Designing a minibinder against a cytoplasmic protein from Eubacteriales

The site on this Eubacteriales cytoplasmic protein is made largely of β-strands and mixes charged, polar and hydrophobic groups. A binder has to cover the oily parts while finding partners for the polar groups it takes away from water. Every structure and outcome here is computed from models of the interface, and none is measured.

Target sequence: MADLENMAFLKLRPVSDTRLTEQVTPLLCPGEKIVQQYQGIRDGVLFTDRRIIAVNTQGFTGRKKAFVAMPYSRIQAYSIESAGVIDFDSEVRIWLAGLGMATFELVAGADIFALARLIGSGVPT

Starting binder, 68 residues: DIAIRFFIESGHPFVIGGRFSKTPEDLAILRSIRAFLEEKLKTSKTHREALRRLIARVDEIIEELESQ

Co-folded model of the target and the binder:
């Protein structure tokens, strides 16, 4: 039985911090645009017009930096659950071909429908 | 292998659109999706019929792939 990755990105808050942008700019394809940025507990998560990029933001000096690219074209399914109650987080869950599952917990205030449209526009049909 | 696609319209909290082949990895992913939908069916007050249709559709895809 194949082992699936099960990544979780918790407490994602929308940010406009240029530090995340600067960290990922060298990794972007020509013309790739960052659409939304979030800062979580351990990772920054950026949604571009082509993929999701997670970057470890808690690295110690001298530690390797790591990023995970999750192209929308490799998403095989996704679910979006919006909290209907004040103070509840929203959740995006994706299943990726060849990788496994990733869960994104978004705090109140995230534009979950914009994310849904972004992800949905990139999923193969 | 076989590429199989399905979706559910907006207004439901779960949207599926992808391709699956007969591999241990894709079958594991389909079973993970099924488990998630079953859990949602246990706790959901809304969209229950849509959840049941999604589970049935996932089962159809698994069966189709395993029959190859």
């Amino acid at each position: 039985m194949a082992d699936l990755e099960n990544m979780a990105f918790l407490k994602l808050r929308p940010v406009s911090d240029t530090r995340l942008t600067e960290q990922v700019t060298p990794l972007l394809c020509p013309g790739e645009k960052i659409v939304q940025q979030y800062q979580g507990i351990r990772d920054g998560v950026l949604f571009t017009d082509r993929r999701i990029i997670a970057v470890n933001t808690q690295g110690f000096t001298g530690r390797k930096k790591a990023f995970v690219a999750m192209p929308y074209s490799r998403i095989q399914a996704y679910s979006i659950e919006s909290a209907g109650v004040i103070d509840f987080d929203s959740e995006v869950r994706i299943w990726l071909a060849g990788l496994g599952m990733a869960t994104f917990e978004l705090v109140a205030g995230a534009d979950i429908f914009a994310l849904a449209r972004l992800i949905g526009s990139g999923v193969p049909t | 292998d076989i590429a199989i696609r399905f979706f559910i319209e907006s207004g439901h909290p779960f949207v599926i659109g992808g391709r699956f082949s007969k591999t241990p990895e894709d079958l594991a992913i389909l079973r993970s999706i099924r488990a998630f939908l079953e859990e949602k069916l246990k706790t959901s007050k809304t969209h229950r019929e849509a959840l049941r249709r999604l589970i049935a559709r996932v089962d159809e895809i698994i069966e189709e792939l395993e029959s190859q």

Each variant is made from the parent, the best design so far. The first parent is the starting binder, which cannot be placed reliably on the target.

Variant 1. Is R5K/F20Y/I33V predicted to let the binder engage the target more strongly?

Result: No, about as strongly. These conservative changes fall in the first strand, second strand and first helix, respectively, and the binder's placement stays uncertain.

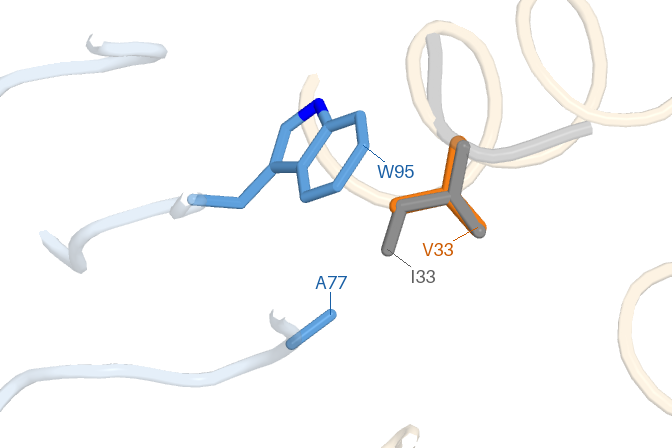
Binder change I33V is shown with target A77 and W95, with the old side chain gray, the new one orange and target residues blue. Only one of the repeated predictions is pictured each time, with dashes for its possible hydrogen bonds; the text goes by what most predictions agree on, which may be fewer bonds.

Variant 2. Is R5A/F14V/P24F predicted to be the better binder here?

Result: No, predicted comparable. Two strand side chains shrink and a helix proline becomes aromatic, but no dependable binding mode emerges.

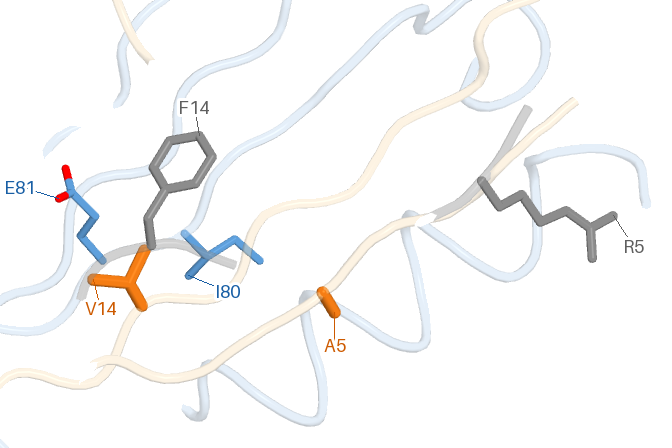
F14V and R5A are shown with target I80 and E81, the old binder overlaid on the new pose.

Variant 3. Does R5Y/S32R/K40V retain, exceed or fall short of the parent's predicted binding?

Result: It falls short. Positive charge leaves strand position 5 and helix position 40 of the binder and appears at helix position 32. Neither design docks reliably, so contacts cannot explain the decline.

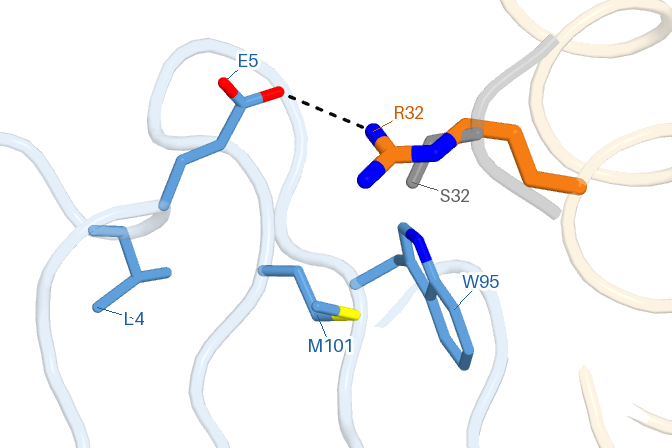
S32R is shown with target L4, E5, W95 and M101.

Variant 4. True or false: would I16M/R19K cost the binder some of its predicted binding?

Result: False; binding is retained in the model. On the binder's second strand, M16 lies against target S79 and W95, while K19 touches target P124 and forms a backbone hydrogen bond with Q76. The parent has no trustworthy contacts for comparison, and the changes are not kept.

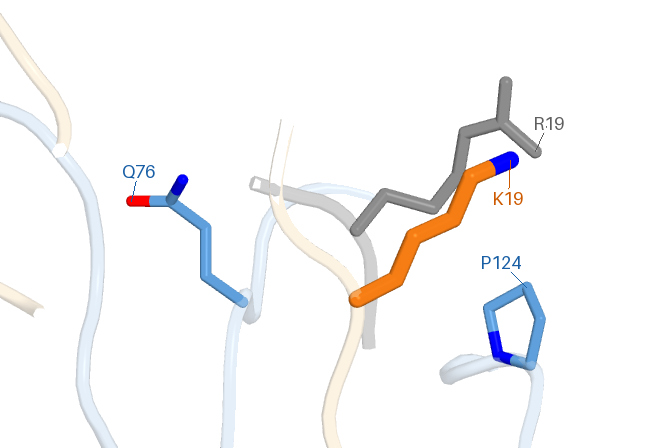
R19K is shown with target Q76 and P124, the old binder overlaid on the new pose.

Variant 5. Is G17F expected to let the binder engage the target more strongly?

Result: No, about as strongly. A second-strand glycine gains an aromatic side chain, and where the binder sits remains unresolved.

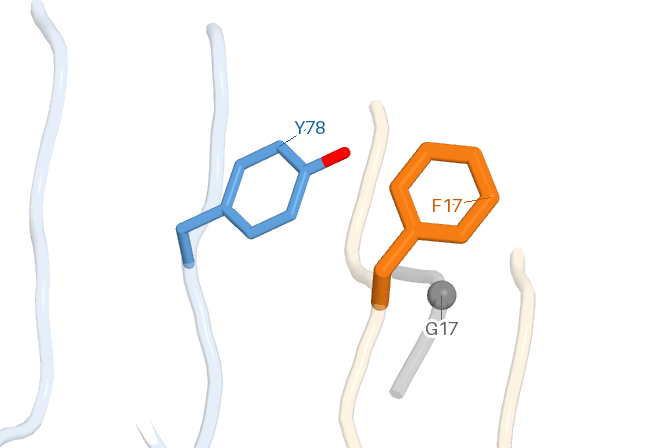
G17F is shown with target Y78, the old binder overlaid on the new pose.

Variant 6. Is R5L/R19K predicted to be the better binder?

Result: No, predicted comparable. One strand arginine becomes hydrophobic and the other becomes lysine. Placement is again uncertain, so binder K19, shared with variant 4, does not ensure a defined pose.

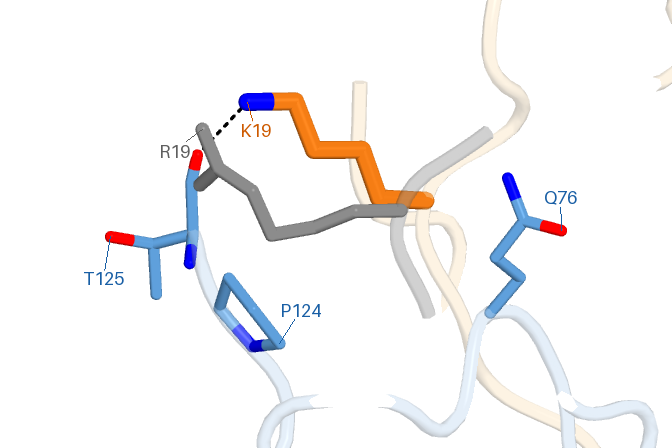
R19K is shown with target Q76, P124 and T125, the old binder overlaid on the new pose.

Variant 7. Does H12G/H47R retain, exceed or fall short of the parent's computed binding?

Result: It far exceeds it and becomes the parent. With both loop histidines replaced, the binder takes up a well-defined position. Its R47 rests against target E81, forms a salt bridge with it and hydrogen bonds to the backbone of S82. Its G12 just grazes target S82, A83 and G84.

Arginine plausibly supplies a long, positive partner for the glutamate, while glycine may let the loop approach without crowding. The changes come together, so neither can take the credit alone.

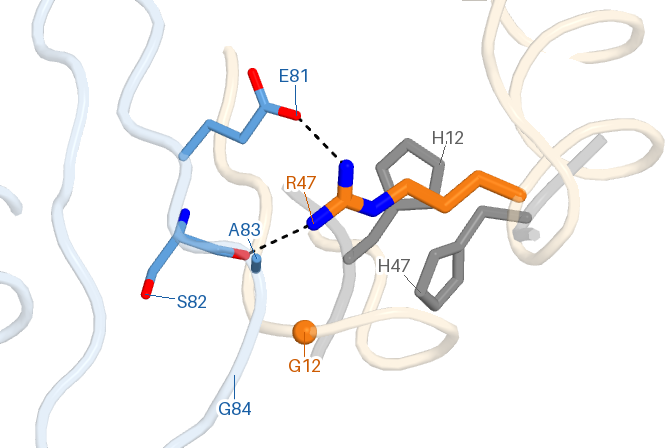
H12G and H47R are shown with target E81, S82, A83 and G84, the old binder overlaid on the new pose.

Variant 8. True or false: would P13H/F36N cost the binder some of its predicted binding?

Result: True, and the predicted loss is large. In the parent, loop residue P13 makes a backbone hydrogen bond with target S82 and nestles against S82, G84, I112 and F113. Helix residue F36 covers target S79, R93 and W95. The variant has no reliable placement, perhaps because more polar side chains suit these packing roles poorly.

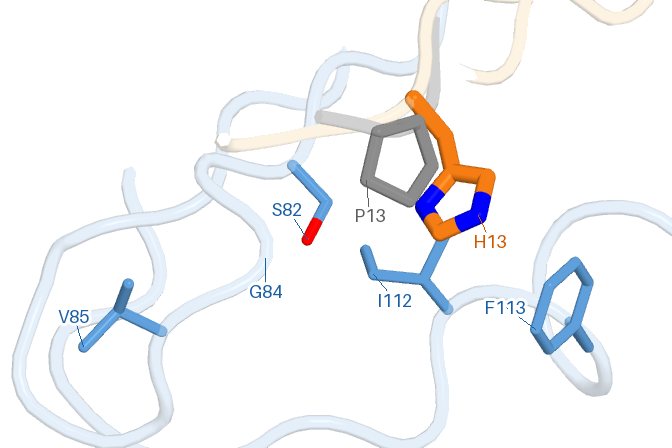
P13H is shown with target S82, G84, V85, I112 and F113.

Variant 9. Is G11M predicted to let the binder engage the target more strongly?

Result: No, much less strongly. Binder loop residue G11 lightly brushes target S82 and A83, whereas methionine finds no lasting contact and the pose shifts. Binder P13 moves its backbone hydrogen bond from target S82 to I80 and leaves G84 and I112. New contacts, from binder F14 to target W95 and from the V15 backbone to target Y78, do not compensate. The loop probably needs glycine's small size or backbone freedom here.

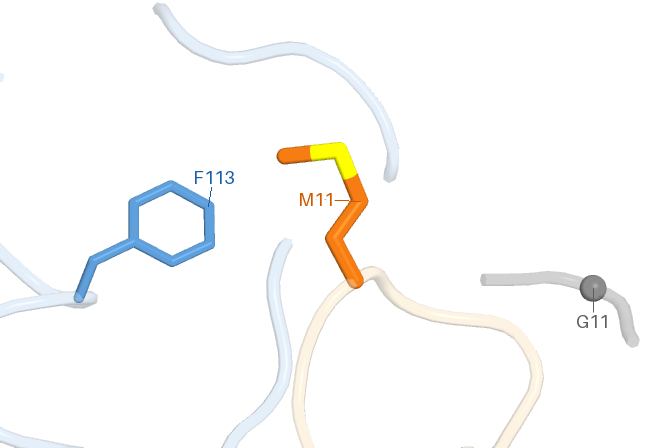
G11M is shown with target F113, the old binder overlaid on the new pose.

Variant 10. Is F7L/P13E/F36I predicted to be the better binder?

Result: No, predicted far worse. The parent's first-strand F7 leans on target F113, which P13 also touches, and F36 covers the patch around target W95. With all three replaced, the pose becomes uncertain. Putting a charged glutamate beside target I112 and F113 is a plausible cause, though it is not tested alone.

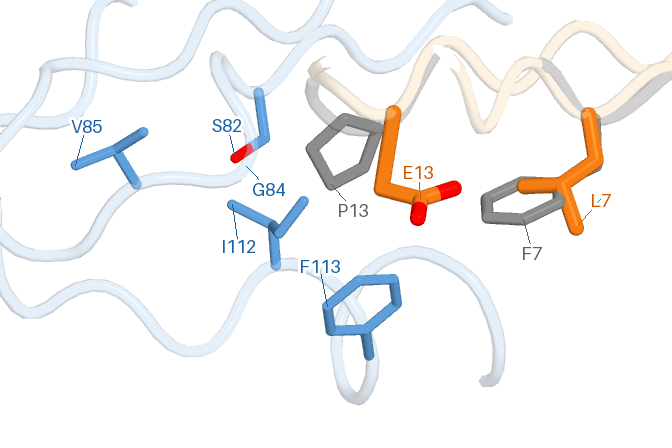
P13E and F7L are shown with target S82, G84, V85, I112 and F113.

Variant 11. Does D26S retain, exceed or fall short of the parent's modelled binding?

Result: It exceeds it, and the change is carried forward. At this binder helix position, aspartate and serine both hydrogen bond to target Q76, so the contacts do not explain the gain. One possibility is that a small neutral group costs less to take out of water than a carboxylate does.

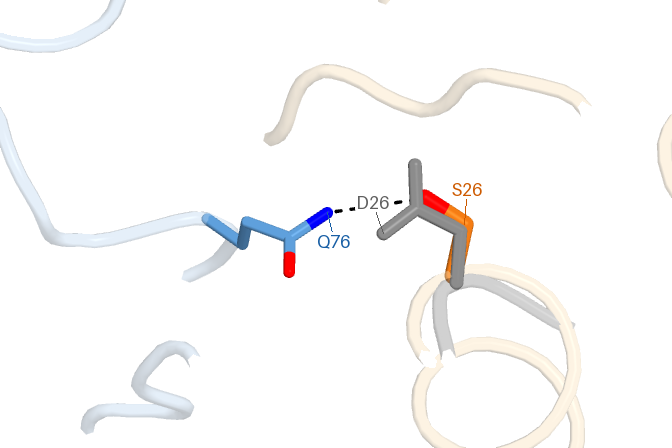
D26S is shown with target Q76.

Variant 12. True or false: would R47K cost the binder some of its predicted binding?

Result: False; predicted binding is retained. Lysine only skims target E81, giving up arginine's salt bridge and its hydrogen bond to S82. Elsewhere, binder F14 gains packing with target S79, while P13 loses it with target V85 and K40 with E81. Arginine's particular contacts thus seem dispensable in this parent, though R47 stays.

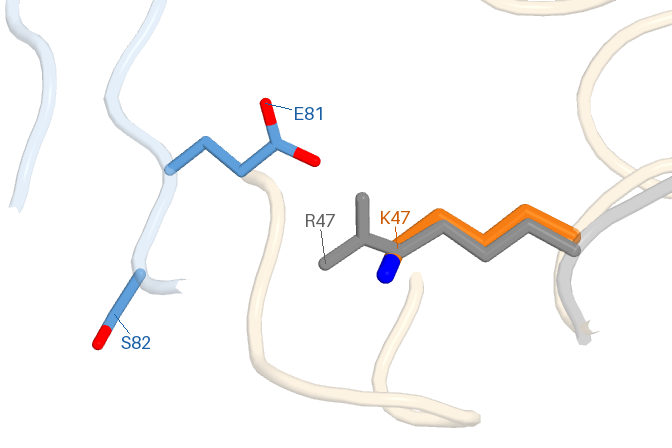
R47K is shown with target E81 and S82.

Variant 13. Is R19N expected to let the binder engage the target more strongly?

Result: No, about as strongly. Asparagine in the binder's second strand keeps the backbone pairing with target Q76 and the packing against P124, though a further hydrogen bond to Q76 goes. This position appears to depend more on its backbone than on its charge.

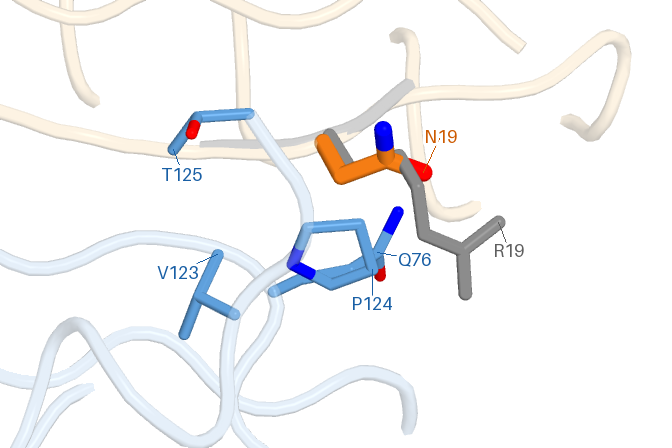
R19N is shown with target Q76, V123, P124 and T125.

Variant 14. Is I4L/V15I/I33V predicted to be the better binder?

Result: Yes, predicted better, and all three changes join the parent. Second-strand I15 keeps valine's backbone hydrogen bond with target I80 and now also reaches F113 and A116 on a target helix. Binder position 4 makes no persistent contact in either form, and helix position 33 touches target W95 in both. Isoleucine's extra carbon filling hydrophobic space is the likeliest explanation, but no variant isolates it.

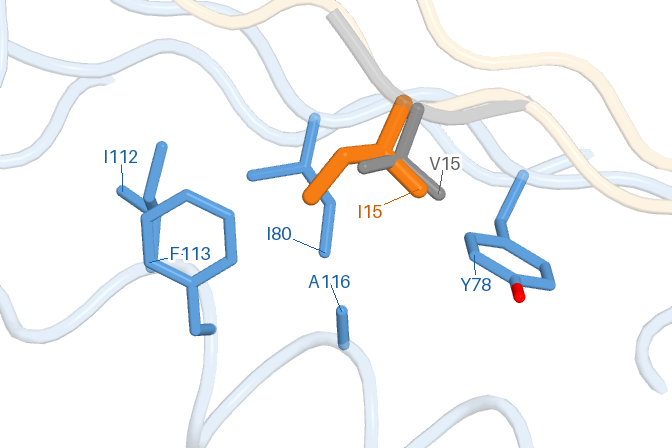
V15I is shown with target Y78, I80, I112, F113 and A116.

Variant 15. Does K40Y/R47M retain, exceed or fall short of the parent's predicted binding?

Result: It falls short. The parent's helix residue K40 forms salt bridges with target E81 and E91, and R47 also pairs with E81. Tyrosine still lies against E81 but has no charge, and methionine makes no stable contact. Given that R47K is tolerated, this suggests that the acidic patch needs some positive charge nearby.

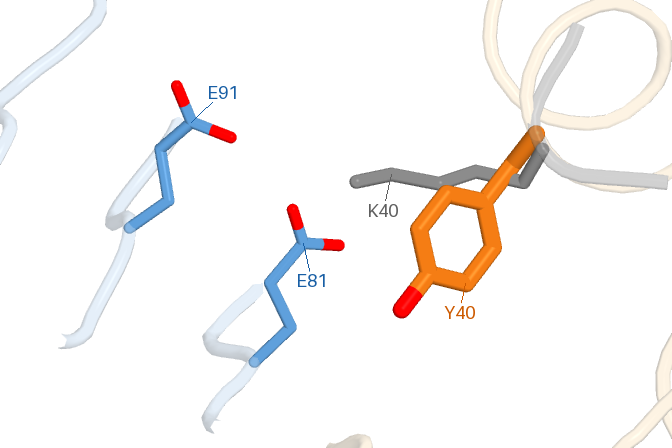
K40Y is shown with target E81 and E91.

Variant 16. True or false: would I8T/I16L/K42A cost the binder some of its computed binding?

Result: False; binding is predicted to hold. Binder positions 8, in the first strand, and 42, in the helix, have no consistent target contact before or after. At 16, leucine meets target S79 as the similarly sized isoleucine does.

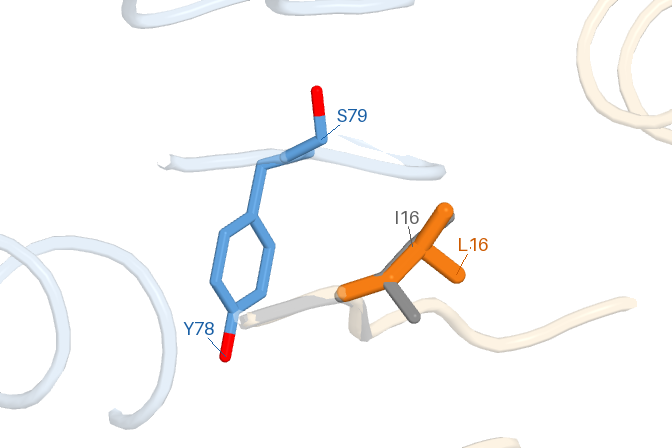
I16L is shown with target Y78 and S79.

Variant 17. Is F36T predicted to let the binder engage the target more strongly?

Result: No, about as strongly. The smaller threonine on the binder's helix keeps contact with target W95 but loses S79 and R93. The ring therefore seems optional. This points toward the loss of P13 as the trouble in variants 8 and 10, although those put different residues at 36.

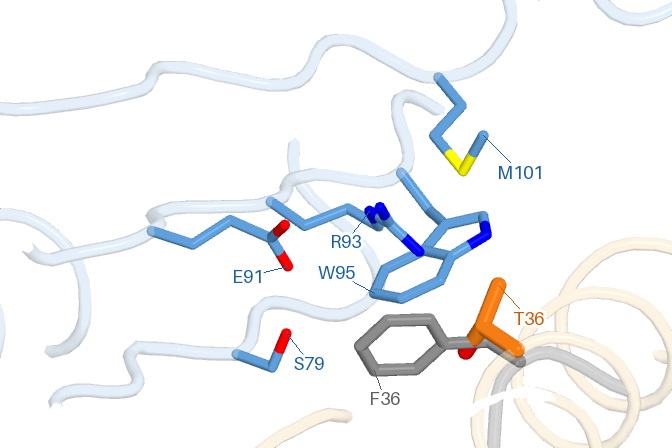
F36T is shown with target S79, E91, R93, W95 and M101.

Variant 18. Is G12W/I15S/R19F predicted to be the better binder?

Result: No, predicted far worse. Binder W12 loses glycine's light touch on target S82, A83 and G84. S15 keeps the backbone bond to target I80 but no longer reaches F113 or A116. F19 still pairs with target Q76 and lies against P124, but loses the hydrogen bond to the P124 backbone.

Binder P13 also comes away from target V85, I112 and F113, while F14 gains contact with S79. Since the backbone pairing at 15 and 19 survives, lost hydrophobic packing is a likely cause, though no single change can be blamed.

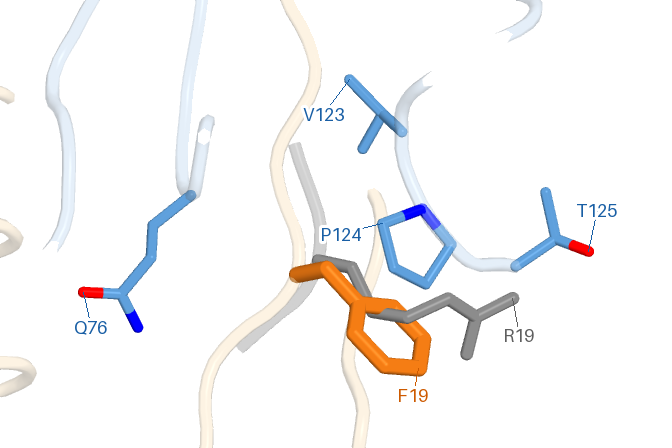
R19F is shown with target Q76, V123, P124 and T125.

Variant 19. Does E25R/S32A retain, exceed or fall short of the parent's modelled binding?

Result: It retains it, and the parent stays. On the binder's helix, E25 touches target A97 and hydrogen bonds to the G98 backbone, whereas arginine only grazes Q76 and G98. Alanine gives up the hydrogen bond from S32 to target W95, and binder R47 loses its packing against E81. Those helix hydrogen bonds appear to add little, perhaps because water can replace them.

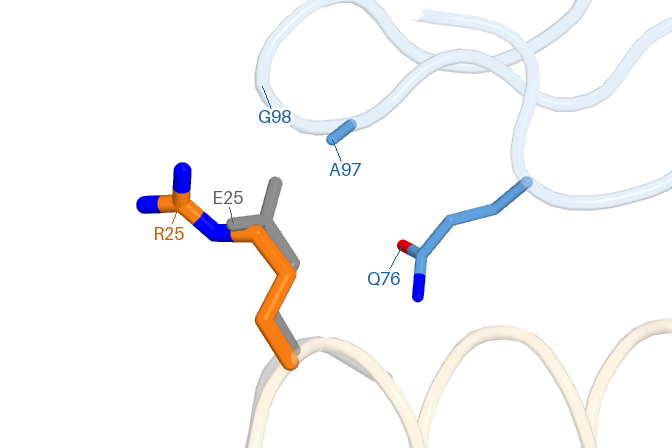
E25R is shown with target Q76, A97 and G98.

The best design overall is variant 14, which carries I4L/H12G/V15I/D26S/I33V/H47R. Its interface is modelled with confidence, and it is predicted to bind far better than the starting binder.

Final sequence: DIALRFFIESGGPFIIGGRFSKTPESLAILRSVRAFLEEKLKTSKTRREALRRLIARVDEIIEELESQ

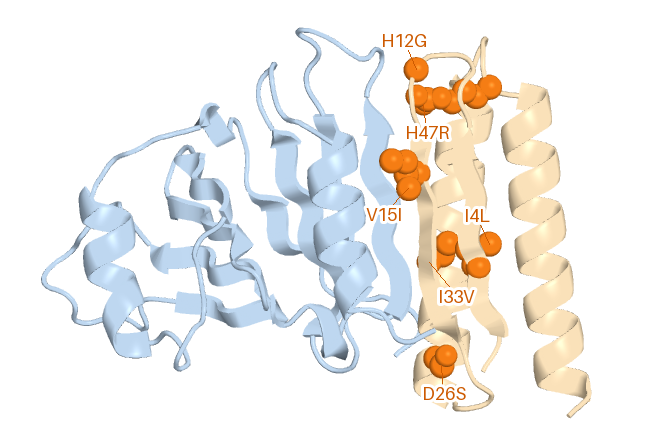
The whole final complex is shown with the target pale blue, the binder pale orange and side chains that differ from the start as orange spheres.

The predictions favor a binder that pairs its backbone along the target's strand, with binder positions 13, 15, 17 and 19 meeting target S82, I80, Y78 and Q76. They favor glycine at 11, and probably glycine at 12 and proline at 13, in the loop leading into that pairing. Nonpolar P13 and I15 together cover target I112, F113 and A116. On the binder's helix, small neutral serine is preferred to aspartate at 26, while I29, V33 and F36 lie against target W95. Positive side chains at 40 and 47 complement the target's acidic E81 and E91 patch.

Binder positions 16, 19, 25, 32 and 36 each tolerate at least one substitution in the models. The predictions argue against bulk in the glycine loop, polar or charged replacements at 13 and 15, and removing both positive charges opposite the acidic patch, though apart from G11M these warnings rest on combined changes.